Side-chain swaps in a nanobody against a GIY-YIG domain protein

The target was a GIY-YIG domain-containing protein from Alphaproteobacteria: MNSLISWKGPFQLSKLYENRIPFGPGVYRLLSDANDPNSVVYIGAAANLRHEYQREVEVHAQVRMAKASAFAFAETPFANDQAVKLIESYRRRHGRKPLLNSGF

The starting nanobody, numbered sequentially along its chain, was: QVQLQESGGGLVQAGGSLRLSCATSTHLSRILYMAWFRQAPGKEREFVAVLDLLDGSTDYANSVKNRFTISRDNAKNTVYLQMNSLKPEDTAVYYCAAYYYASSGGLYSLKKNWGQGTQVTVSS

Predicted structure:
Amino acid sequence: MNSLISWKGPFQLSKLYENRIPFGPGVYRLLSDANDPNSVVYIGAAANLRHEYQREVEVHAQVRMAKASAFAFAETPFANDQAVKLIESYRRRHGRKPLLNSGF
Amino acid sequence: QVQLQESGGGLVQAGGSLRLSCATSTHLSRILYMAWFRQAPGKEREFVAVLDLLDGSTDYANSVKNRFTISRDNAKNTVYLQMNSLKPEDTAVYYCAAYYYASSGGLYSLKKNWGQGTQVTVSS
């Protein structure tokens, strides 16, 4: 699954990188450590990746202890279906959903 | 979607205490963070306190550290702000905020919802 997706980032959650995130639909991953690709804490789908990035930046700035600190994305018109598959793939590898997905 | 209702504000003399409540329309287990912000006249809304509803950790603005305590009651779906040793500088409208992921047409996005606010006035 991941070999078919062209991931961009991760980008530290900061206004500095906002313009690197497109407005279109896609899947995204939130990481707790931009330097650790295994630090995934959330997998989601967005209708507008830039708007989602902006919301995540706002939370990161307002909540110093927030779990998410970095954002990686891949553009796709099939964001919901792709996110479901990515979450299931994560669950199979780790025996659980990502931390921030587990309350849902 | 998540509705928030603050209560417990009022007029209090300096050195006094108040407890603010923020009741939610959903079980607290569906929320990532609950926070308090405040806004004094002519100023920007500023962070006061936050509670991570998954692991229970807290954080506070330096100006309220050791005077204010954020806490929860899961049975009542309510988060509290206990404010002790109040100062005139604490005078503001206090808002609670909830941070959560909600589906919108099958898409999961981060939401931040605010309450209506409750006035706290500390007289000298």

Nothing here rests on binding measurements, and every structure and outcome is a computed prediction.

The first step made the swaps Y33→I/D59→W in the starting nanobody, which served as the template. The predicted effect on target engagement was a large reduction. In CDR1, Y33 had rested against target V59, V63 and A66 and hydrogen-bonded to the backbone of K67, while D59 in CDR2 had formed a salt bridge with target R64. Isoleucine lacks the hydroxyl and tryptophan the charge, so either loss could have mattered. The variant could not be placed reliably on the target.

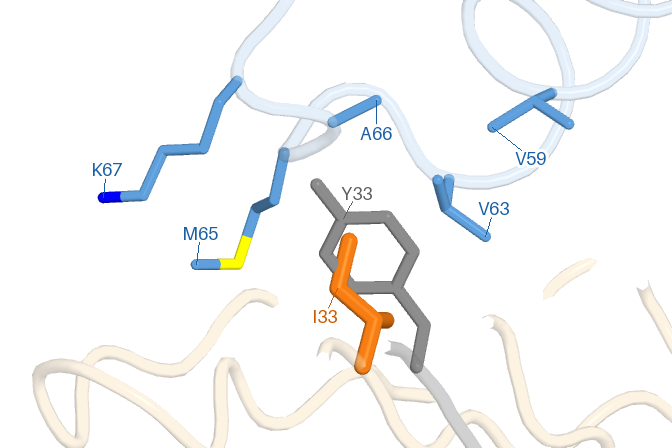
Y33→I near target V59, V63, A66 and K67, with the old side chain in gray, the new one in orange and target residues in blue. Only one of the repeated predictions is pictured each time, with dashes for its possible hydrogen bonds; only those that persist from model to model count as bonds in the text.

When we introduced S57→R in CDR2, predicted binding held steady. Serine had only grazed target M65, whereas arginine lay against it and hydrogen-bonded to its backbone. It also brought a positive charge close to target K67, which may have cancelled the gain. The template stayed as it was.

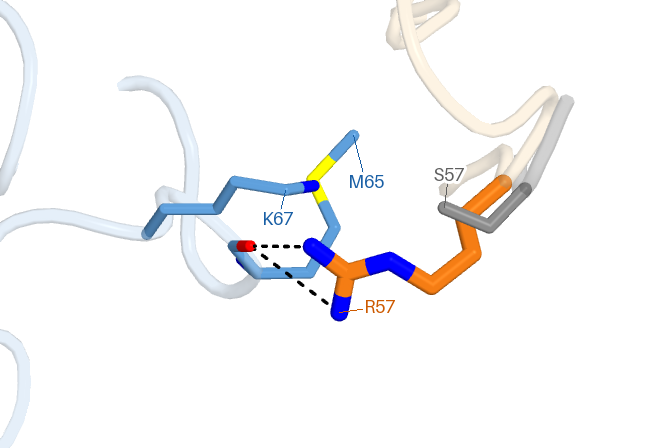
S57→R beside target M65 and K67.

Computationally, the nanobody carrying L54→W/L107→Q bound less favorably than the template. L54 in CDR2 had leaned on target L99. L107 in CDR3 had covered target A45, A46, A47 and N80, with a backbone hydrogen bond to N80. Polar glutamine may have suited the alanines poorly, or tryptophan may have been too bulky, but there was no dependable model of the complex to check.

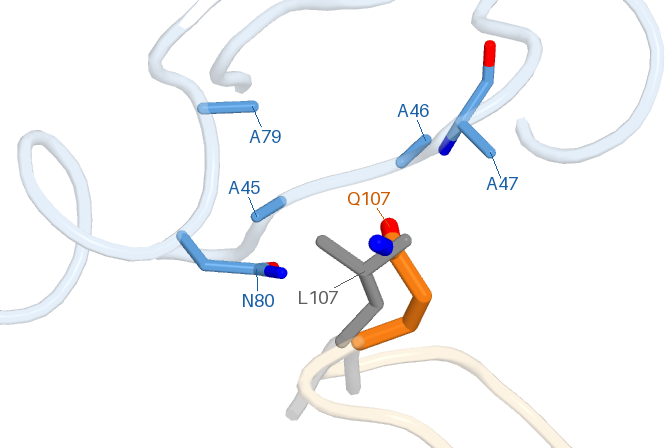
L107→Q near target A45, A46, A47 and N80.

For L54→F/L110→D, predicted binding strength seemed lower than for the template. L110 in CDR3 had lain along target R55, E56 and V59, its backbone hydrogen-bonding to E52 and R55. Aspartate would put a negative charge near those glutamates, a plausible penalty, although the larger ring at binder position 54 could also have contributed. The binding mode was uncertain.

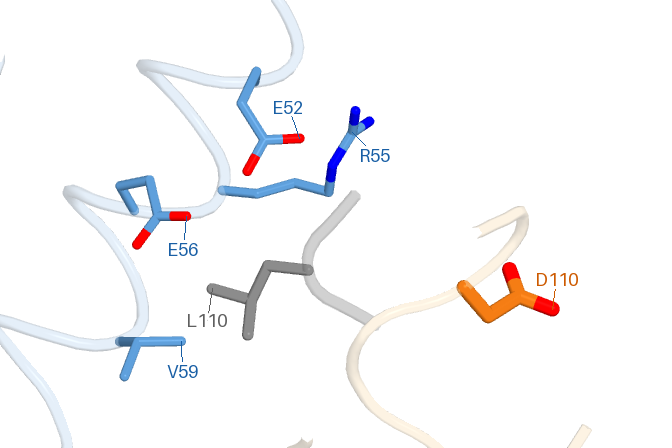
L110→D near target E52, R55, E56 and V59, with the variant laid onto the template's pose.

With S109→E/L110→Y in CDR3, modelled engagement fell sharply, and no trustworthy pose emerged. S109 had only brushed target E52 and R55. Glutamate there might have been repelled by E52, and tyrosine might have crowded the helical surface where L110 had fitted.

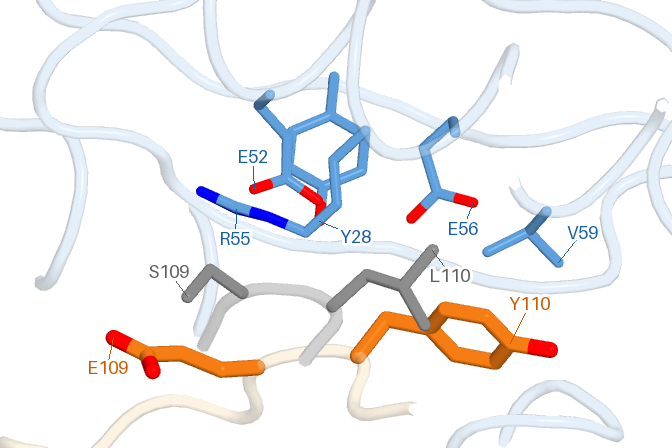
S109→E/L110→Y near target E52, R55, E56 and V59.

Introducing Y33→W/Y101→I gave much looser predicted binding. Y101 in CDR3 had nestled against target Y42, E56 and F104 and hydrogen-bonded to E56. The swaps removed the hydroxyl from both binder tyrosines, enlarging one side chain and shortening the other. With no reliable placement of the variant, their effects could not be separated.

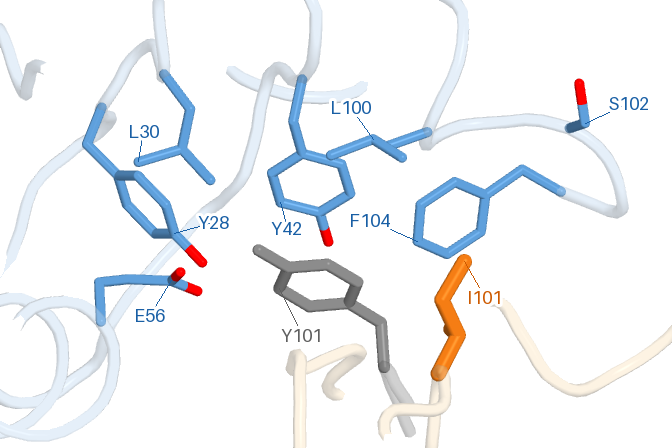
Y101→I near target Y42, E56 and F104.

In the calculations, S57→R/L107→F bound more favorably than the template. R57 again engaged target M65, and F107 covered target A45, A46, A47 and N80 as leucine had. The backbone hydrogen bond from position 107 to N80 was lost, as was the contact of binder V50 with target V63. Since S57→R alone had been neutral, the ring probably made the difference, at least alongside R57, perhaps by covering the small alanines more fully. This variant became the template.

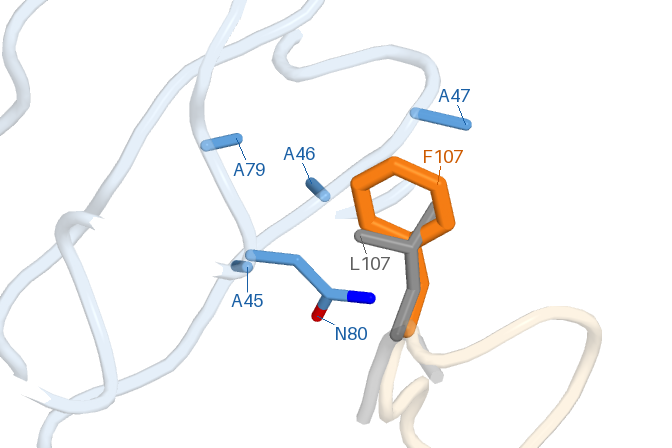
L107→F against target A45, A46, A47 and N80.

Binding of the Y101→V/L110→T variant was predicted to be far weaker than that of the new template, and its pose was unresolved. Both swaps put short, branched side chains into CDR3. Valine could not replace the hydrogen bond from Y101 to target E56, and threonine offered less nonpolar surface than leucine to target R55, E56 and V59.

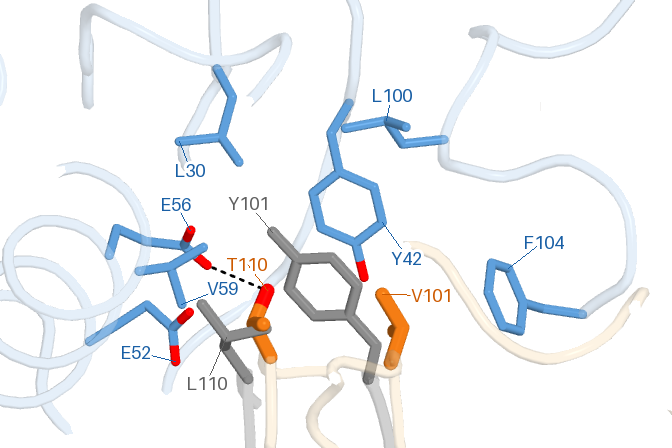
Y101→V/L110→T near target Y42, E56, V59 and F104.

The computed effect of Y33→D/L54→I on engagement was a steep drop. In this template, Y33 touched target V63 and A66 and still bonded to the K67 backbone, while L54 met target L99. Aspartate would bring a short, charged group to a largely nonpolar patch, and isoleucine would reshape the contact with L99. These remained conjectures, as the variant found no convincing position.

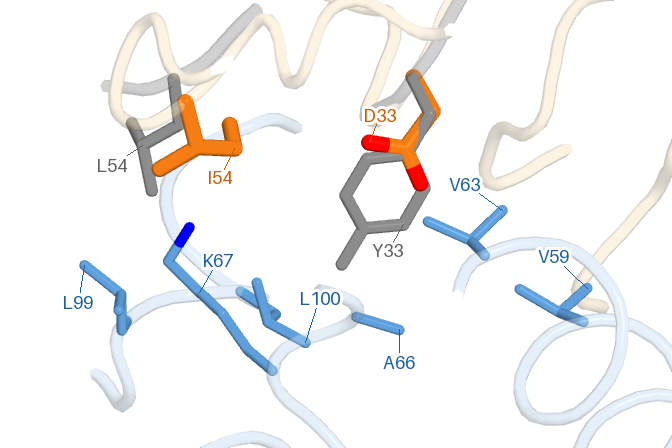
Y33→D/L54→I near target V63, A66, K67 and L99, with the variant laid onto the template's pose.

When we made Y33→R alone, predicted binding loosened greatly, again without a credible pose. This step showed that a change at binder position 33 was enough for a large loss. Arginine can donate hydrogen bonds, but it is flexible and charged, and would sit near target K67. Together with the isoleucine, tryptophan and aspartate variants, this suggested that the site preferred tyrosine's particular combination of ring and hydroxyl.

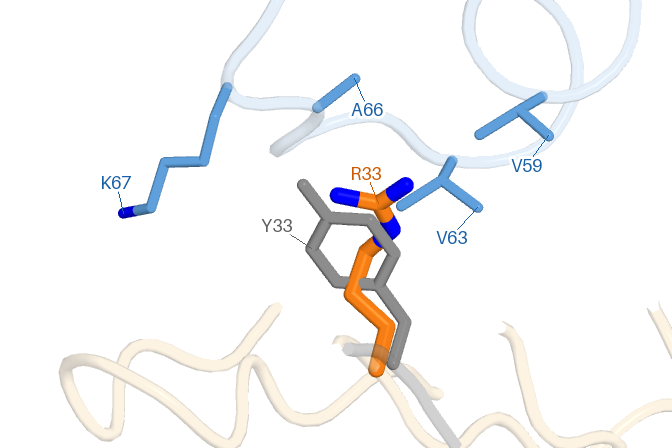
Y33→R near target V59, V63, A66 and K67.

Computationally, the nanobody with only Y101→I bound far less favorably than the template. Isoleucine still touched target Y42 and F104 but lost both the packing and the hydrogen bond with E56. Binder R57 also lost its bond to the backbone of target M65. Nonpolar contact alone appeared insufficient at position 101, which seemed to need a polar tip that could reach E56.

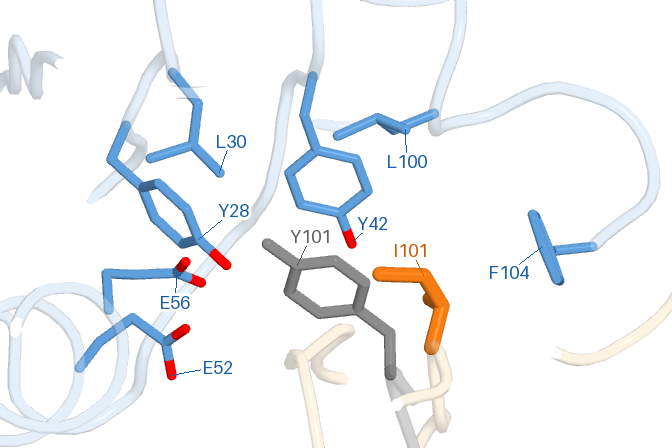
Y101→I among target Y42, E56 and F104.

For Y99→F in CDR3, predicted binding strength came out higher than for the template. Phenylalanine kept the contacts with target V59 and V63 and gave up the hydrogen bond to Q62. Elsewhere, binder V50 regained target V63, and binder Y108 settled against target F104. A hydroxyl must shed water to enter an interface, and beside these valines its bond may not have repaid that cost. The swap was carried into the template.

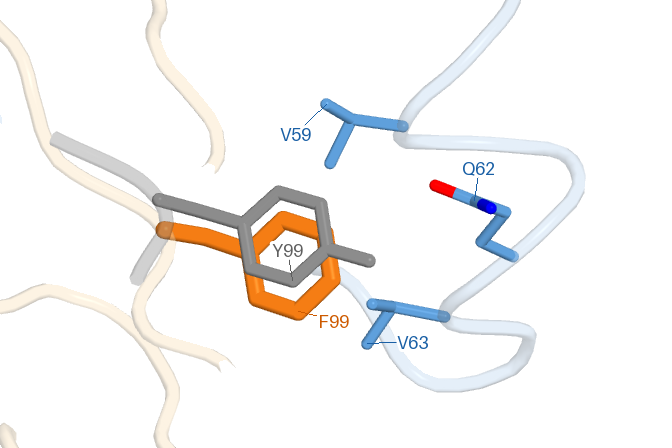
Y99→F beside target V59, Q62 and V63.

With Y101→R/L110→A, modelled engagement improved on the template. R101 kept the contacts with target Y42 and F104, hydrogen-bonded to Y28 and Y42, and formed salt bridges with E52 and E56. A110 gave up leucine's contacts with target E56 and V59, but still touched R55 and made a backbone hydrogen bond to E52. Binder F99 also came to rest against target Q62. Arginine's charge suited the glutamates and alanine may have made room for it, though neither swap was tested alone. Both joined the template.

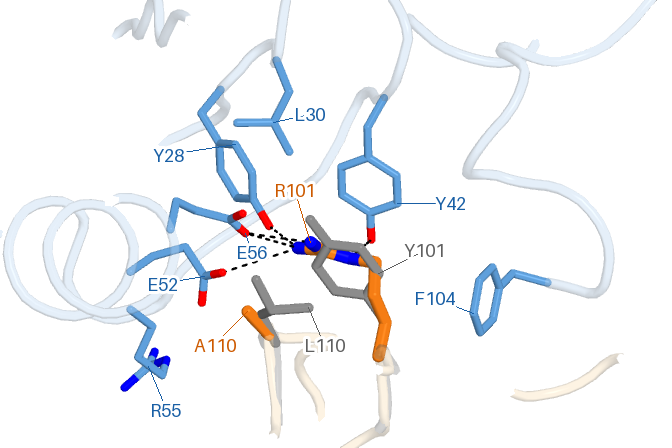
Y101→R/L110→A among target Y28, Y42, E52, R55, E56 and F104.

Introducing R57→S/F107→L, which restored the starting residues, loosened predicted binding. Serine only skimmed target M65 and K67, while leucine reached the same alanines and N80 as the ring had. Binder G106 lost its backbone hydrogen bond to target N80 and binder L54 its contact with target K67, though binder K112 gained packing against target Q62. The result supported keeping R57 and F107 as a pair.

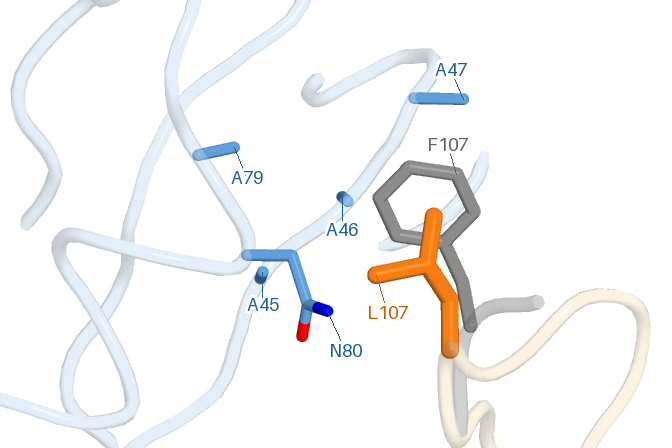
F107→L against target A45, A46, A47 and N80.

In the calculations, R30→S in CDR1 bound comparably to the template. Arginine had made only glancing contact with target F104, and serine made no consistent contact at all. The position appeared to contribute little, and the template kept R30.

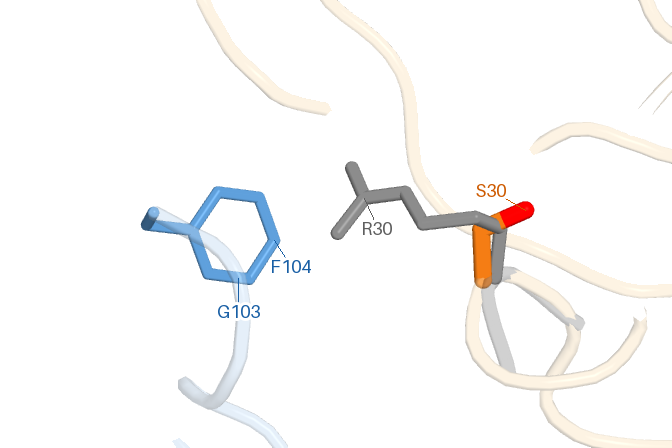
R30→S near target G103 and F104.

Predicted binding strength for R30→I/F107→I seemed lower than for the template. I30, like arginine, hardly met target F104. I107 kept only faint contact with target A45, A46, A47 and N80, and binder G106 lost its backbone bond to N80. Given the earlier tolerance at position 30, the loss of the ring was the likelier cause, although this step did not isolate it.

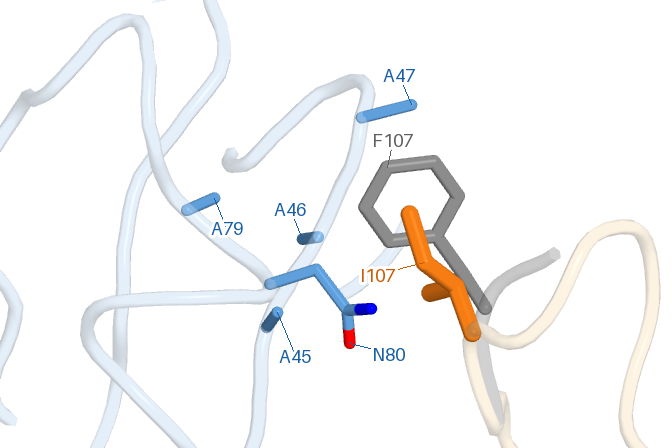
F107→I near target A45, A46, A47 and N80.

The predicted effect of D55→N/Y108→Q was reduced engagement. In CDR2, neutral asparagine gave up the salt bridge from D55 to target K67. In CDR3, glutamine lost the contact of Y108 with target F104 and only brushed Y28, Y42, A45 and E52. Binder L54 also parted from target K67 and binder R57 from target M65, while binder F37 gained contact with target Q62. The lost charge, the lost ring or both could have been responsible, and neither swap was kept.

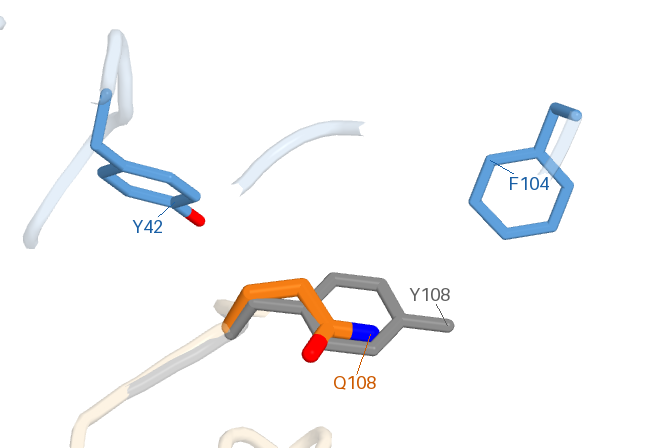
Y108→Q near target Y42 and F104.

The best design overall carried S57→R/Y99→F/Y101→R/L107→F/L110→A. It was predicted to bind far better than the starting nanobody, and its interface was modelled with confidence. Its sequence was: QVQLQESGGGLVQAGGSLRLSCATSTHLSRILYMAWFRQAPGKEREFVAVLDLLDGRTDYANSVKNRFTISRDNAKNTVYLQMNSLKPEDTAVYYCAAFYRASSGGFYSAKKNWGQGTQVTVSS

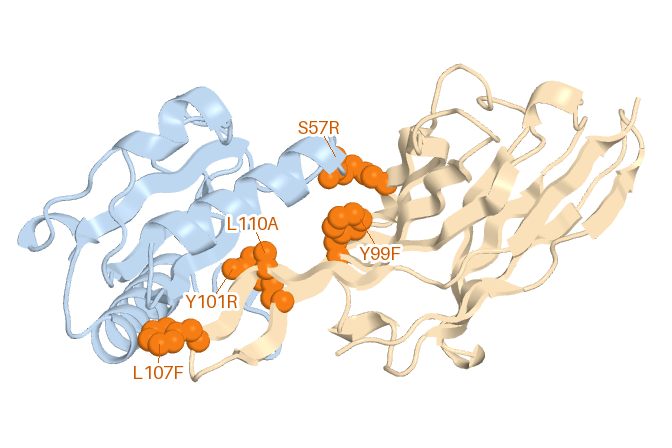
The whole final complex, with the target in pale blue, the nanobody in pale orange and the side chains that differ from the start as orange spheres.

Against this target, the predictions favored aromatic rings on the nonpolar patches: binder Y33 against target V63 and A66, with its hydrogen bond to the K67 backbone, F99 against target V59 and V63, and F107 over target A45, A46 and A47. At binder position 101 they favored a long side chain with a polar tip reaching target E56, best of all arginine paired with a small alanine at 110. The favored CDR2 kept acidic D52 and D55 facing target K67 and D59 facing target R64, with L54 against target L99 and R57 along target M65. Binder Y108 met target F104, and binder K112 paired with target E58.

The predictions argued most directly against replacing Y33 or putting a short nonpolar residue at binder position 101. On the weaker evidence of paired swaps, they also disfavored giving up the ring at 107 or 108, removing the charge at 55 or 59, changing L54, and placing acidic or bulky residues at 109 and 110 near the target's glutamates.